The target was a bacterial DUF4911 domain-containing protein.

Target sequence: MQVLPEECSVRNYLIDPYQIHYLRFIIEAYPGMAVVSTVDSTLGLVSIAVAPGCESDILQILEAERETLKLSEVDLNS

Starting antibody Fv, with heavy (H:) and light (L:) chains each numbered sequentially: VH: EVQLVESGGGLVQPGGSLRLSCAASGLTISDYYMSWVRQAPGKGLEWVSVFWPDGSTNNADSVKGRFTISRDNSKNTLYLQMNSLRAEDTAVYYCAREKGFVGMGVWGQGTTVTVSS VL: DIQMTQSPSSLSASVGDRVTITCRASQSSSSVINWYQQKPGKAPKLLIYAAEWLESGVPSRFSGSGSGTDFTLTISSLQPEDFAIYYCQESDLNTYLYTFGPGTKVDIK

All structures, and all gains, losses and ties in binding, were computed rather than measured.

## Variant 1

The replacements were H:glycine 100 to tyrosine and L:tryptophan 53 to proline. The glycine grazed target Thr42 and Leu43, while the tryptophan packed against Arg66, Glu67, Lys70 and Leu71 and hydrogen-bonded to Ser72 and the Leu71 backbone. Under this pair, predicted binding was worse, and the starting sequence remained the working design. No reliable pose emerged. Losing the broad indole ring probably hurt, though the tyrosine may also have contributed.

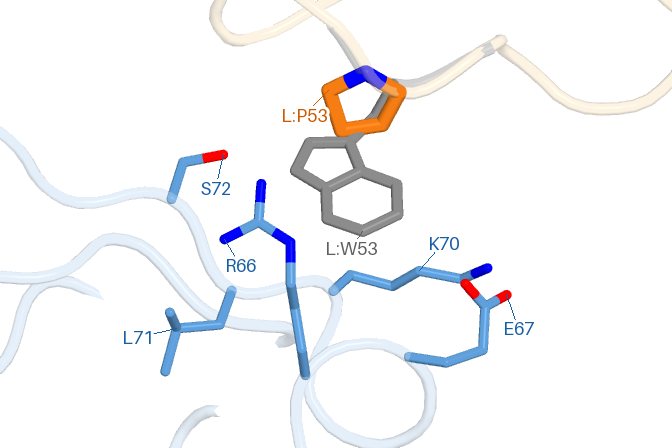
L:tryptophan 53 to proline overlaid on the earlier pose, with the old side chain gray, the new one orange and target Arg66, Glu67 and Lys70 to Ser72 blue. In every panel, a dashed line is a polar contact in that particular model; the description keeps to bonds found in a majority of the models.

## Variant 2

The replacement was H:phenylalanine 101 to tyrosine, in CDR-H3, where the ring only brushed target Leu43. This variant was predicted to bind more tightly and became the working design. The tyrosine packed on target Ile15, Asp16, Pro17 and Lys70 and hydrogen-bonded to the Asp16 and Leu69 backbones, so its hydroxyl likely anchored the ring. H:Lys99 gained contact with target Tyr18, while H:Val102 left Leu14.

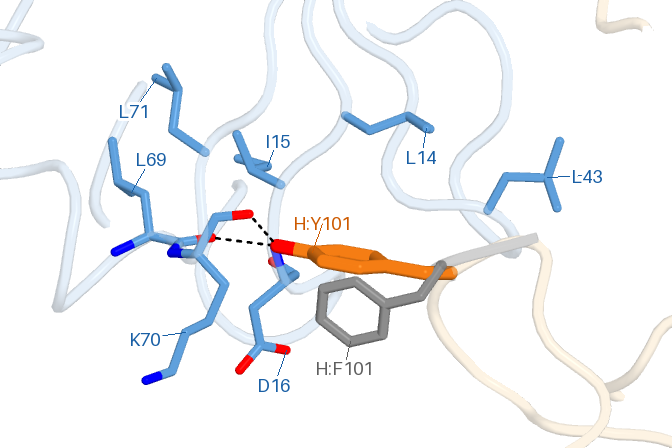
H:phenylalanine 101 to tyrosine, with target Leu14 to Asp16, Leu43 and Leu69 to Leu71.

## Variant 3

The replacement was L:tryptophan 53 to valine, in CDR-L2, where the indole lay against target Arg66, Glu67, Lys70 and Leu71. Our calculations predicted much weaker binding, and it was dropped. The complex could not be modelled confidently. Valine was presumably too small to cover this patch, and it had no side-chain hydrogen-bond donor.

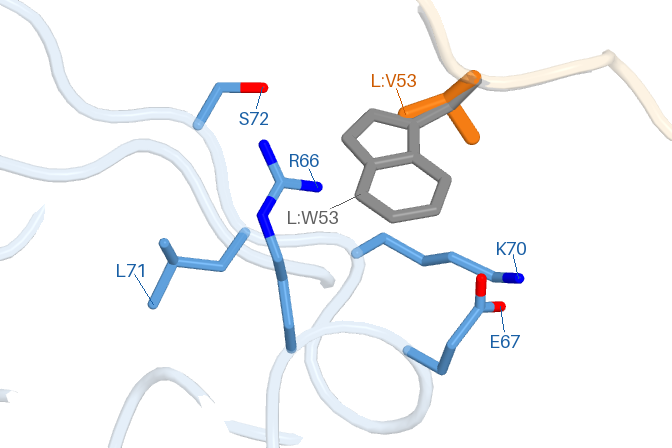
L:tryptophan 53 to valine overlaid on the earlier pose, with target Arg66, Glu67 and Lys70 to Ser72.

## Variant 4

The replacement was L:alanine 51 to glycine, at a position without steady target contact. It seemed inconsequential for predicted binding and was not kept. The glycine also stayed clear of the target. H:Lys99 lost target Tyr18 and L:Ser29 stopped packing on Asp75, apparently at little cost.

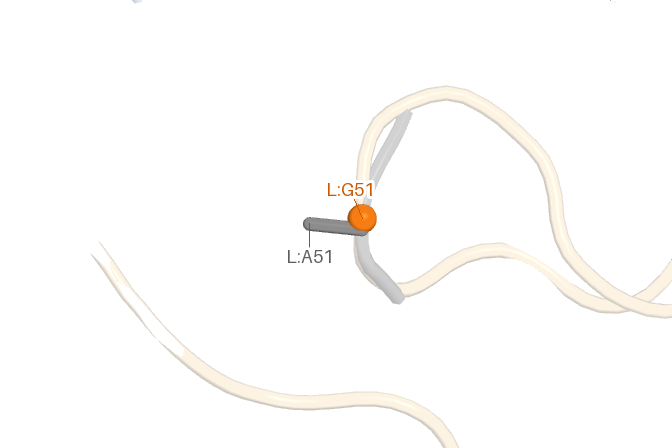
L:alanine 51 to glycine, with no target residue close enough to draw.

## Variant 5

The replacements were H:glycine 100 to threonine and L:serine 29 to alanine. The glycine skimmed target Pro17, Thr42 and Leu43, and the serine packed on and hydrogen-bonded to Asp75. Under these replacements, computed binding was about the same, and neither was retained. The threonine packed on Pro17, while the alanine touched Asp75 without the hydrogen bonds. A small gain may have offset a small loss, or neither mattered much.

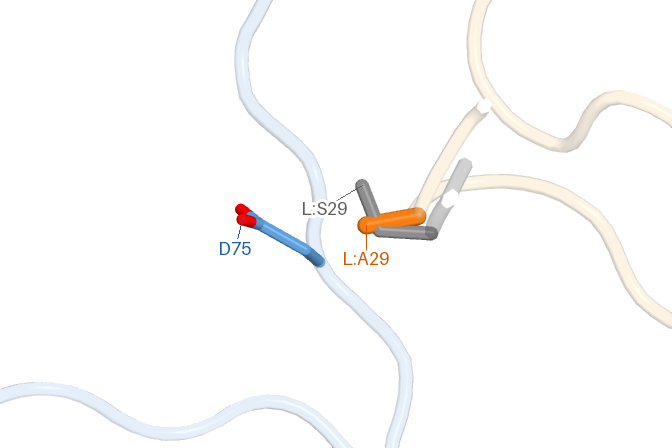
L:serine 29 to alanine, with target Asp75.

## Variant 6

The replacements were H:lysine 99 to glutamate and L:leucine 93 to aspartate. The lysine packed on and hydrogen-bonded to target Tyr18, and the leucine rested on Val74 and Leu76. This variant was predicted to bind far less tightly than the working design and was discarded. It gave no dependable pose. Burying a carboxylate against hydrophobic side chains is costly, which made the aspartate a plausible cause, but the two effects were not separated.

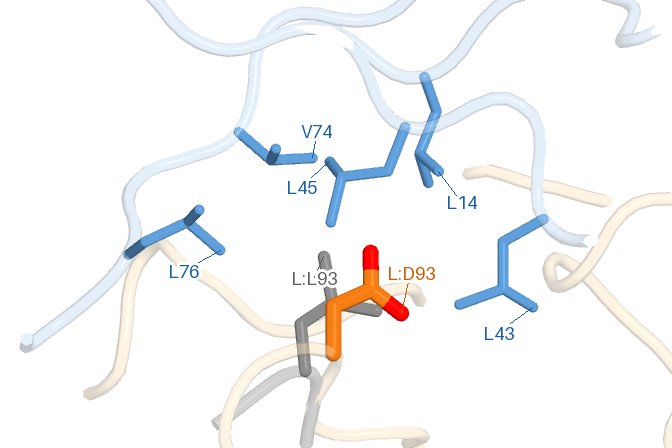
L:leucine 93 to aspartate overlaid on the earlier pose, with target Leu14, Leu43, Leu45, Val74 and Leu76.

## Variant 7

The replacement was H:glycine 100 to serine, where the glycine lightly touched target Pro17, Thr42 and Leu43. Our calculations left predicted binding essentially unchanged, so the working design stood. The serine packed on Pro17, and H:Lys99 again lost Tyr18. A small side chain seemed to fit here while adding little by itself.

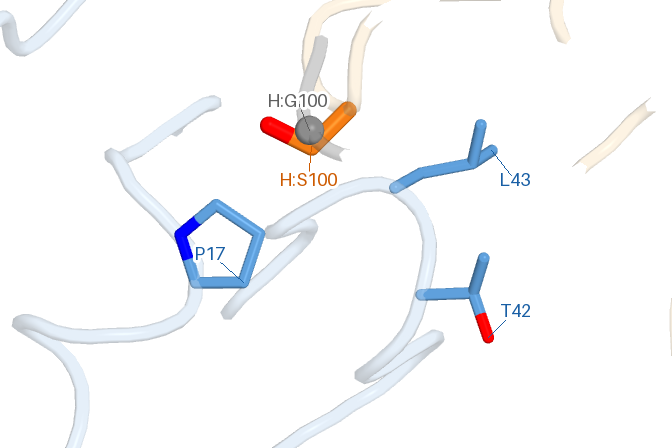
H:glycine 100 to serine, with target Pro17, Thr42 and Leu43.

## Variant 8

The replacements were H:aspartate 31 to glutamate and L:glutamate 52 to tyrosine. The aspartate just reached target Thr42, and the glutamate formed a salt bridge with Arg66. The pair appeared unfavorable to predicted binding and was set aside. The pose was uncertain. Loss of the charge pairing was a likely reason, although neither replacement was tried alone.

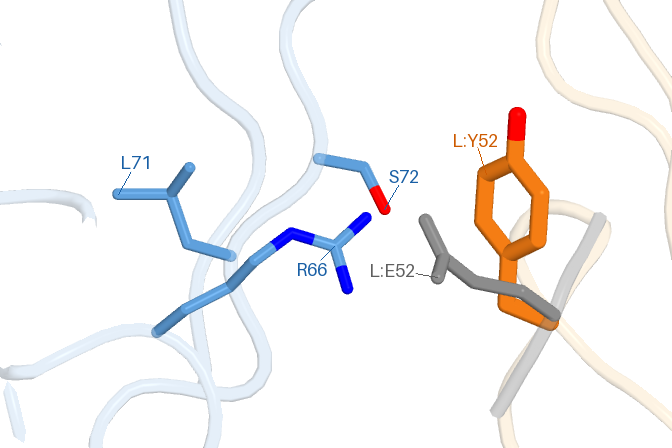
L:glutamate 52 to tyrosine, with target Arg66, Leu71 and Ser72.

## Variant 9

The replacements were H:tyrosine 33 to tryptophan and L:valine 32 to isoleucine. The tyrosine hydrogen-bonded to target Asp40 and packed on Thr42 and Leu43, while the valine touched Leu14. Under this combination, modelled binding was far worse, and it was dropped. No convincing pose was found. Either larger side chain might have crowded the interface, and tryptophan lacked the hydroxyl suited to Asp40.

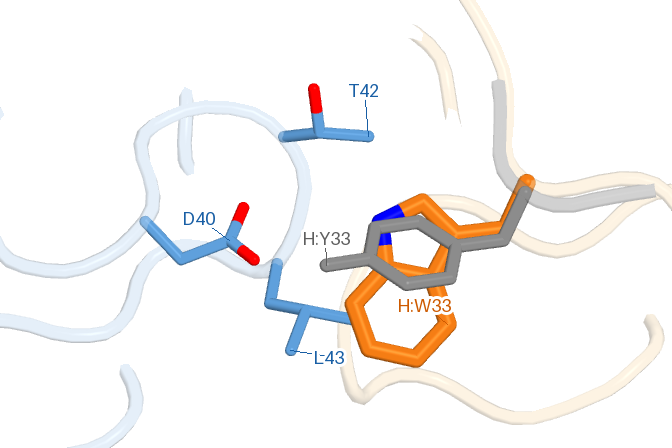
H:tyrosine 33 to tryptophan overlaid on the earlier pose, with target Asp40, Thr42 and Leu43.

## Variant 10

The replacements were H:tyrosine 33 to threonine and L:tryptophan 53 to phenylalanine. The old rings engaged target Asp40, Thr42 and Leu43, and the patch around Lys70, respectively. This variant was expected to bind much less tightly and was not kept. Its placement was unresolved. Threonine probably fell short of Asp40, and phenylalanine lacked the indole's breadth and NH group, so either could have been responsible.

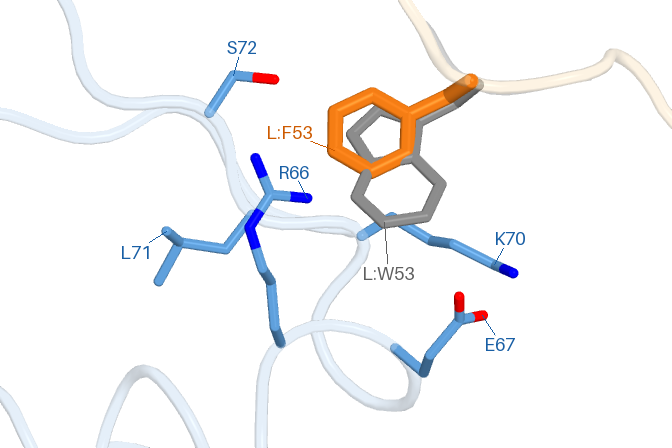
L:tryptophan 53 to phenylalanine overlaid on the earlier pose, with target Arg66, Glu67 and Lys70 to Ser72.

## Variant 11

The replacements were H:lysine 99 to alanine and H:glycine 100 to serine. The lysine contacted target Tyr18, and the glycine grazed Pro17, Thr42 and Leu43. Our calculations predicted stronger binding, and both entered the working design. The alanine brushed Leu43, the serine packed on Pro17, and H:Tyr101 gained a backbone-to-backbone hydrogen bond with Leu43. Since the serine alone had been neutral, the alanine seemed to matter, alone or in combination, perhaps by letting the loop settle.

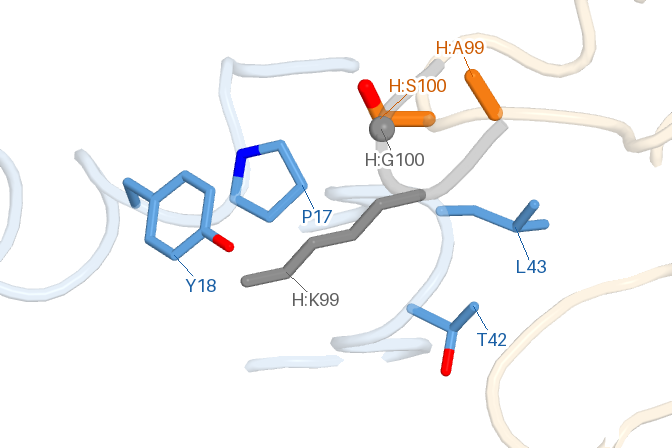
H:lysine 99 to alanine and H:glycine 100 to serine, with target Pro17, Tyr18, Thr42 and Leu43.

## Variant 12

The replacement was L:leucine 93 to proline, in CDR-L3, where the leucine packed on target Val74 and Leu76. It appeared unfavorable to computed binding and was discarded. Proline reached only Leu76. Despite new hydrogen bonds elsewhere, H:Tyr101 lost those to the target Leu43 and Lys70 backbones, and L:Ser30 lost one to Asp75. The shorter, rigid residue probably covered the hydrophobic patch less well.

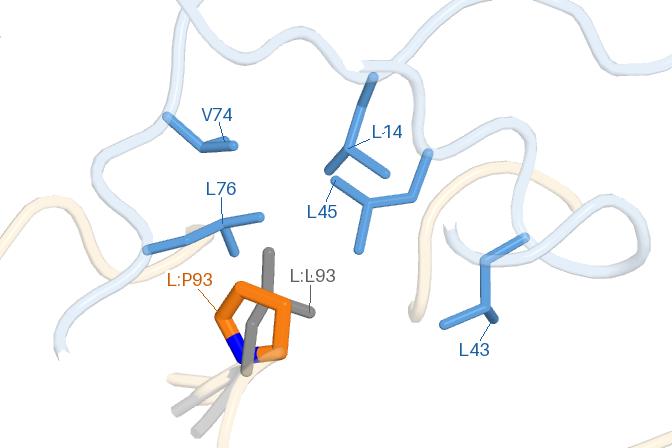
L:leucine 93 to proline, with target Leu14, Leu43, Leu45, Val74 and Leu76.

## Variant 13

The replacements were H:valine 102 to tyrosine and H:glycine 103 to histidine. The valine packed on target Leu43, and the glycine had no steady contact. Under this pair, predicted binding was better, and both were carried forward. The tyrosine spanned Leu14 and Leu43, and L:Ser30 gained hydrogen bonds to the Asp75 and Asn77 backbones. Wider hydrophobic coverage may have helped, though the histidine, still off the target, could have shaped the loop.

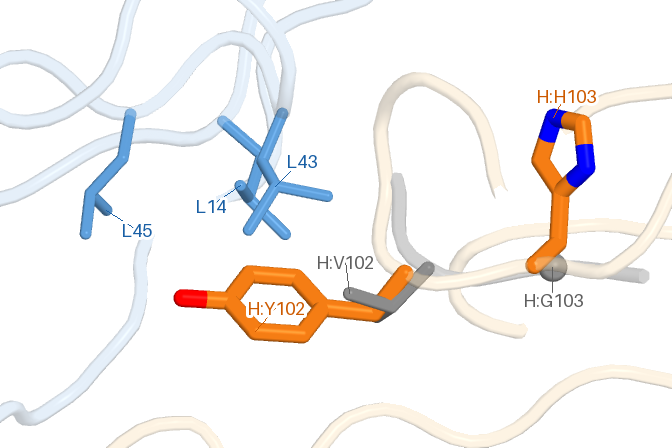
H:valine 102 to tyrosine and H:glycine 103 to histidine, with target Leu14, Leu43 and Leu45.

## Variant 14

The replacement was L:tyrosine 96 to histidine, where the tyrosine packed on target Leu43. This variant was predicted to bind more tightly and became the working design. Histidine packed on the same residue, so the contacts did not explain the gain.

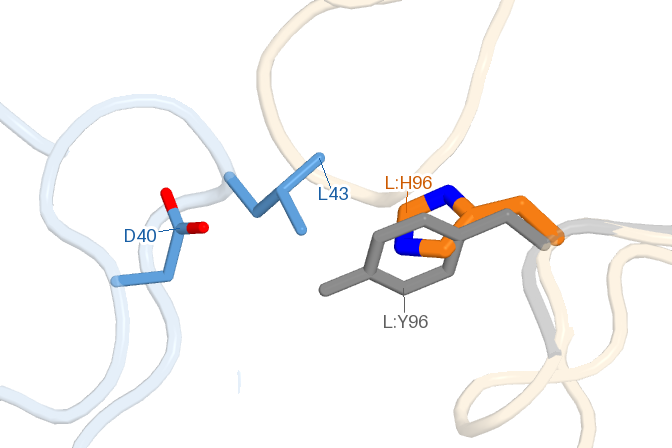
L:tyrosine 96 to histidine, with target Asp40 and Leu43.

## Variant 15

The replacement was H:glutamate 98 to isoleucine, where the glutamate lay against target Leu43. Our calculations predicted stronger binding, and it was kept. Isoleucine only grazed Thr42 and Leu43, and L:Trp53 stopped packing on Leu71. Extra contact was therefore no explanation, but removing a charge beside a hydrophobic residue may have helped.

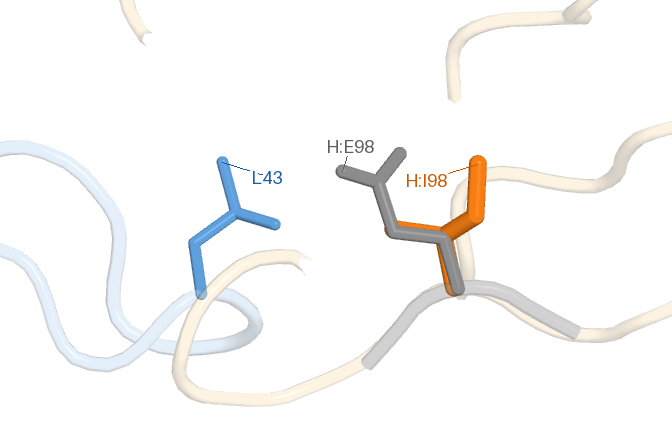
H:glutamate 98 to isoleucine, with target Leu43.

## Final design and target preferences

Variant 15 was the best overall, with a confidently modelled interface and far better predicted binding than the start. It carried H:Ile98, H:Ala99, H:Ser100, H:Tyr101, H:Tyr102, H:His103 and L:His96.

Final sequence: VH: EVQLVESGGGLVQPGGSLRLSCAASGLTISDYYMSWVRQAPGKGLEWVSVFWPDGSTNNADSVKGRFTISRDNSKNTLYLQMNSLRAEDTAVYYCARIASYYHMGVWGQGTTVTVSS VL: DIQMTQSPSSLSASVGDRVTITCRASQSSSSVINWYQQKPGKAPKLLIYAAEWLESGVPSRFSGSGSGTDFTLTISSLQPEDFAIYYCQESDLNTHLYTFGPGTKVDIK

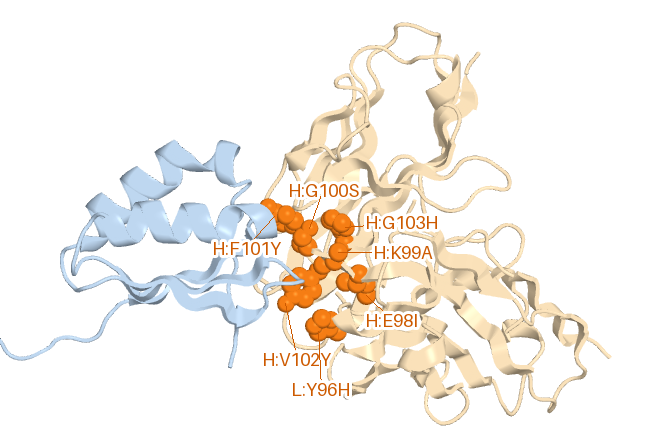
The final complex, with the target pale blue, the binder pale orange and side chains differing from the start as orange spheres.

The predictions favored uncharged CDR-H3 residues around target Leu14 and Leu43: small ones at H:99 and H:100, a tyrosine at H:101 to reach backbone groups at Asp16 and Lys70, and probably an aromatic at H:102 to cover both leucines. Elsewhere they favored tryptophan at L:53 against the Arg66 to Leu71 patch and leucine at L:93 on Val74 and Leu76. On evidence from paired replacements only, they also favored keeping H:Tyr33 at Asp40 and an acidic L:52 opposite Arg66.

The changes to avoid, by these predictions, were shrinking L:Trp53, putting proline at L:93 and, less certainly, placing acidic side chains against the target's hydrophobic patches.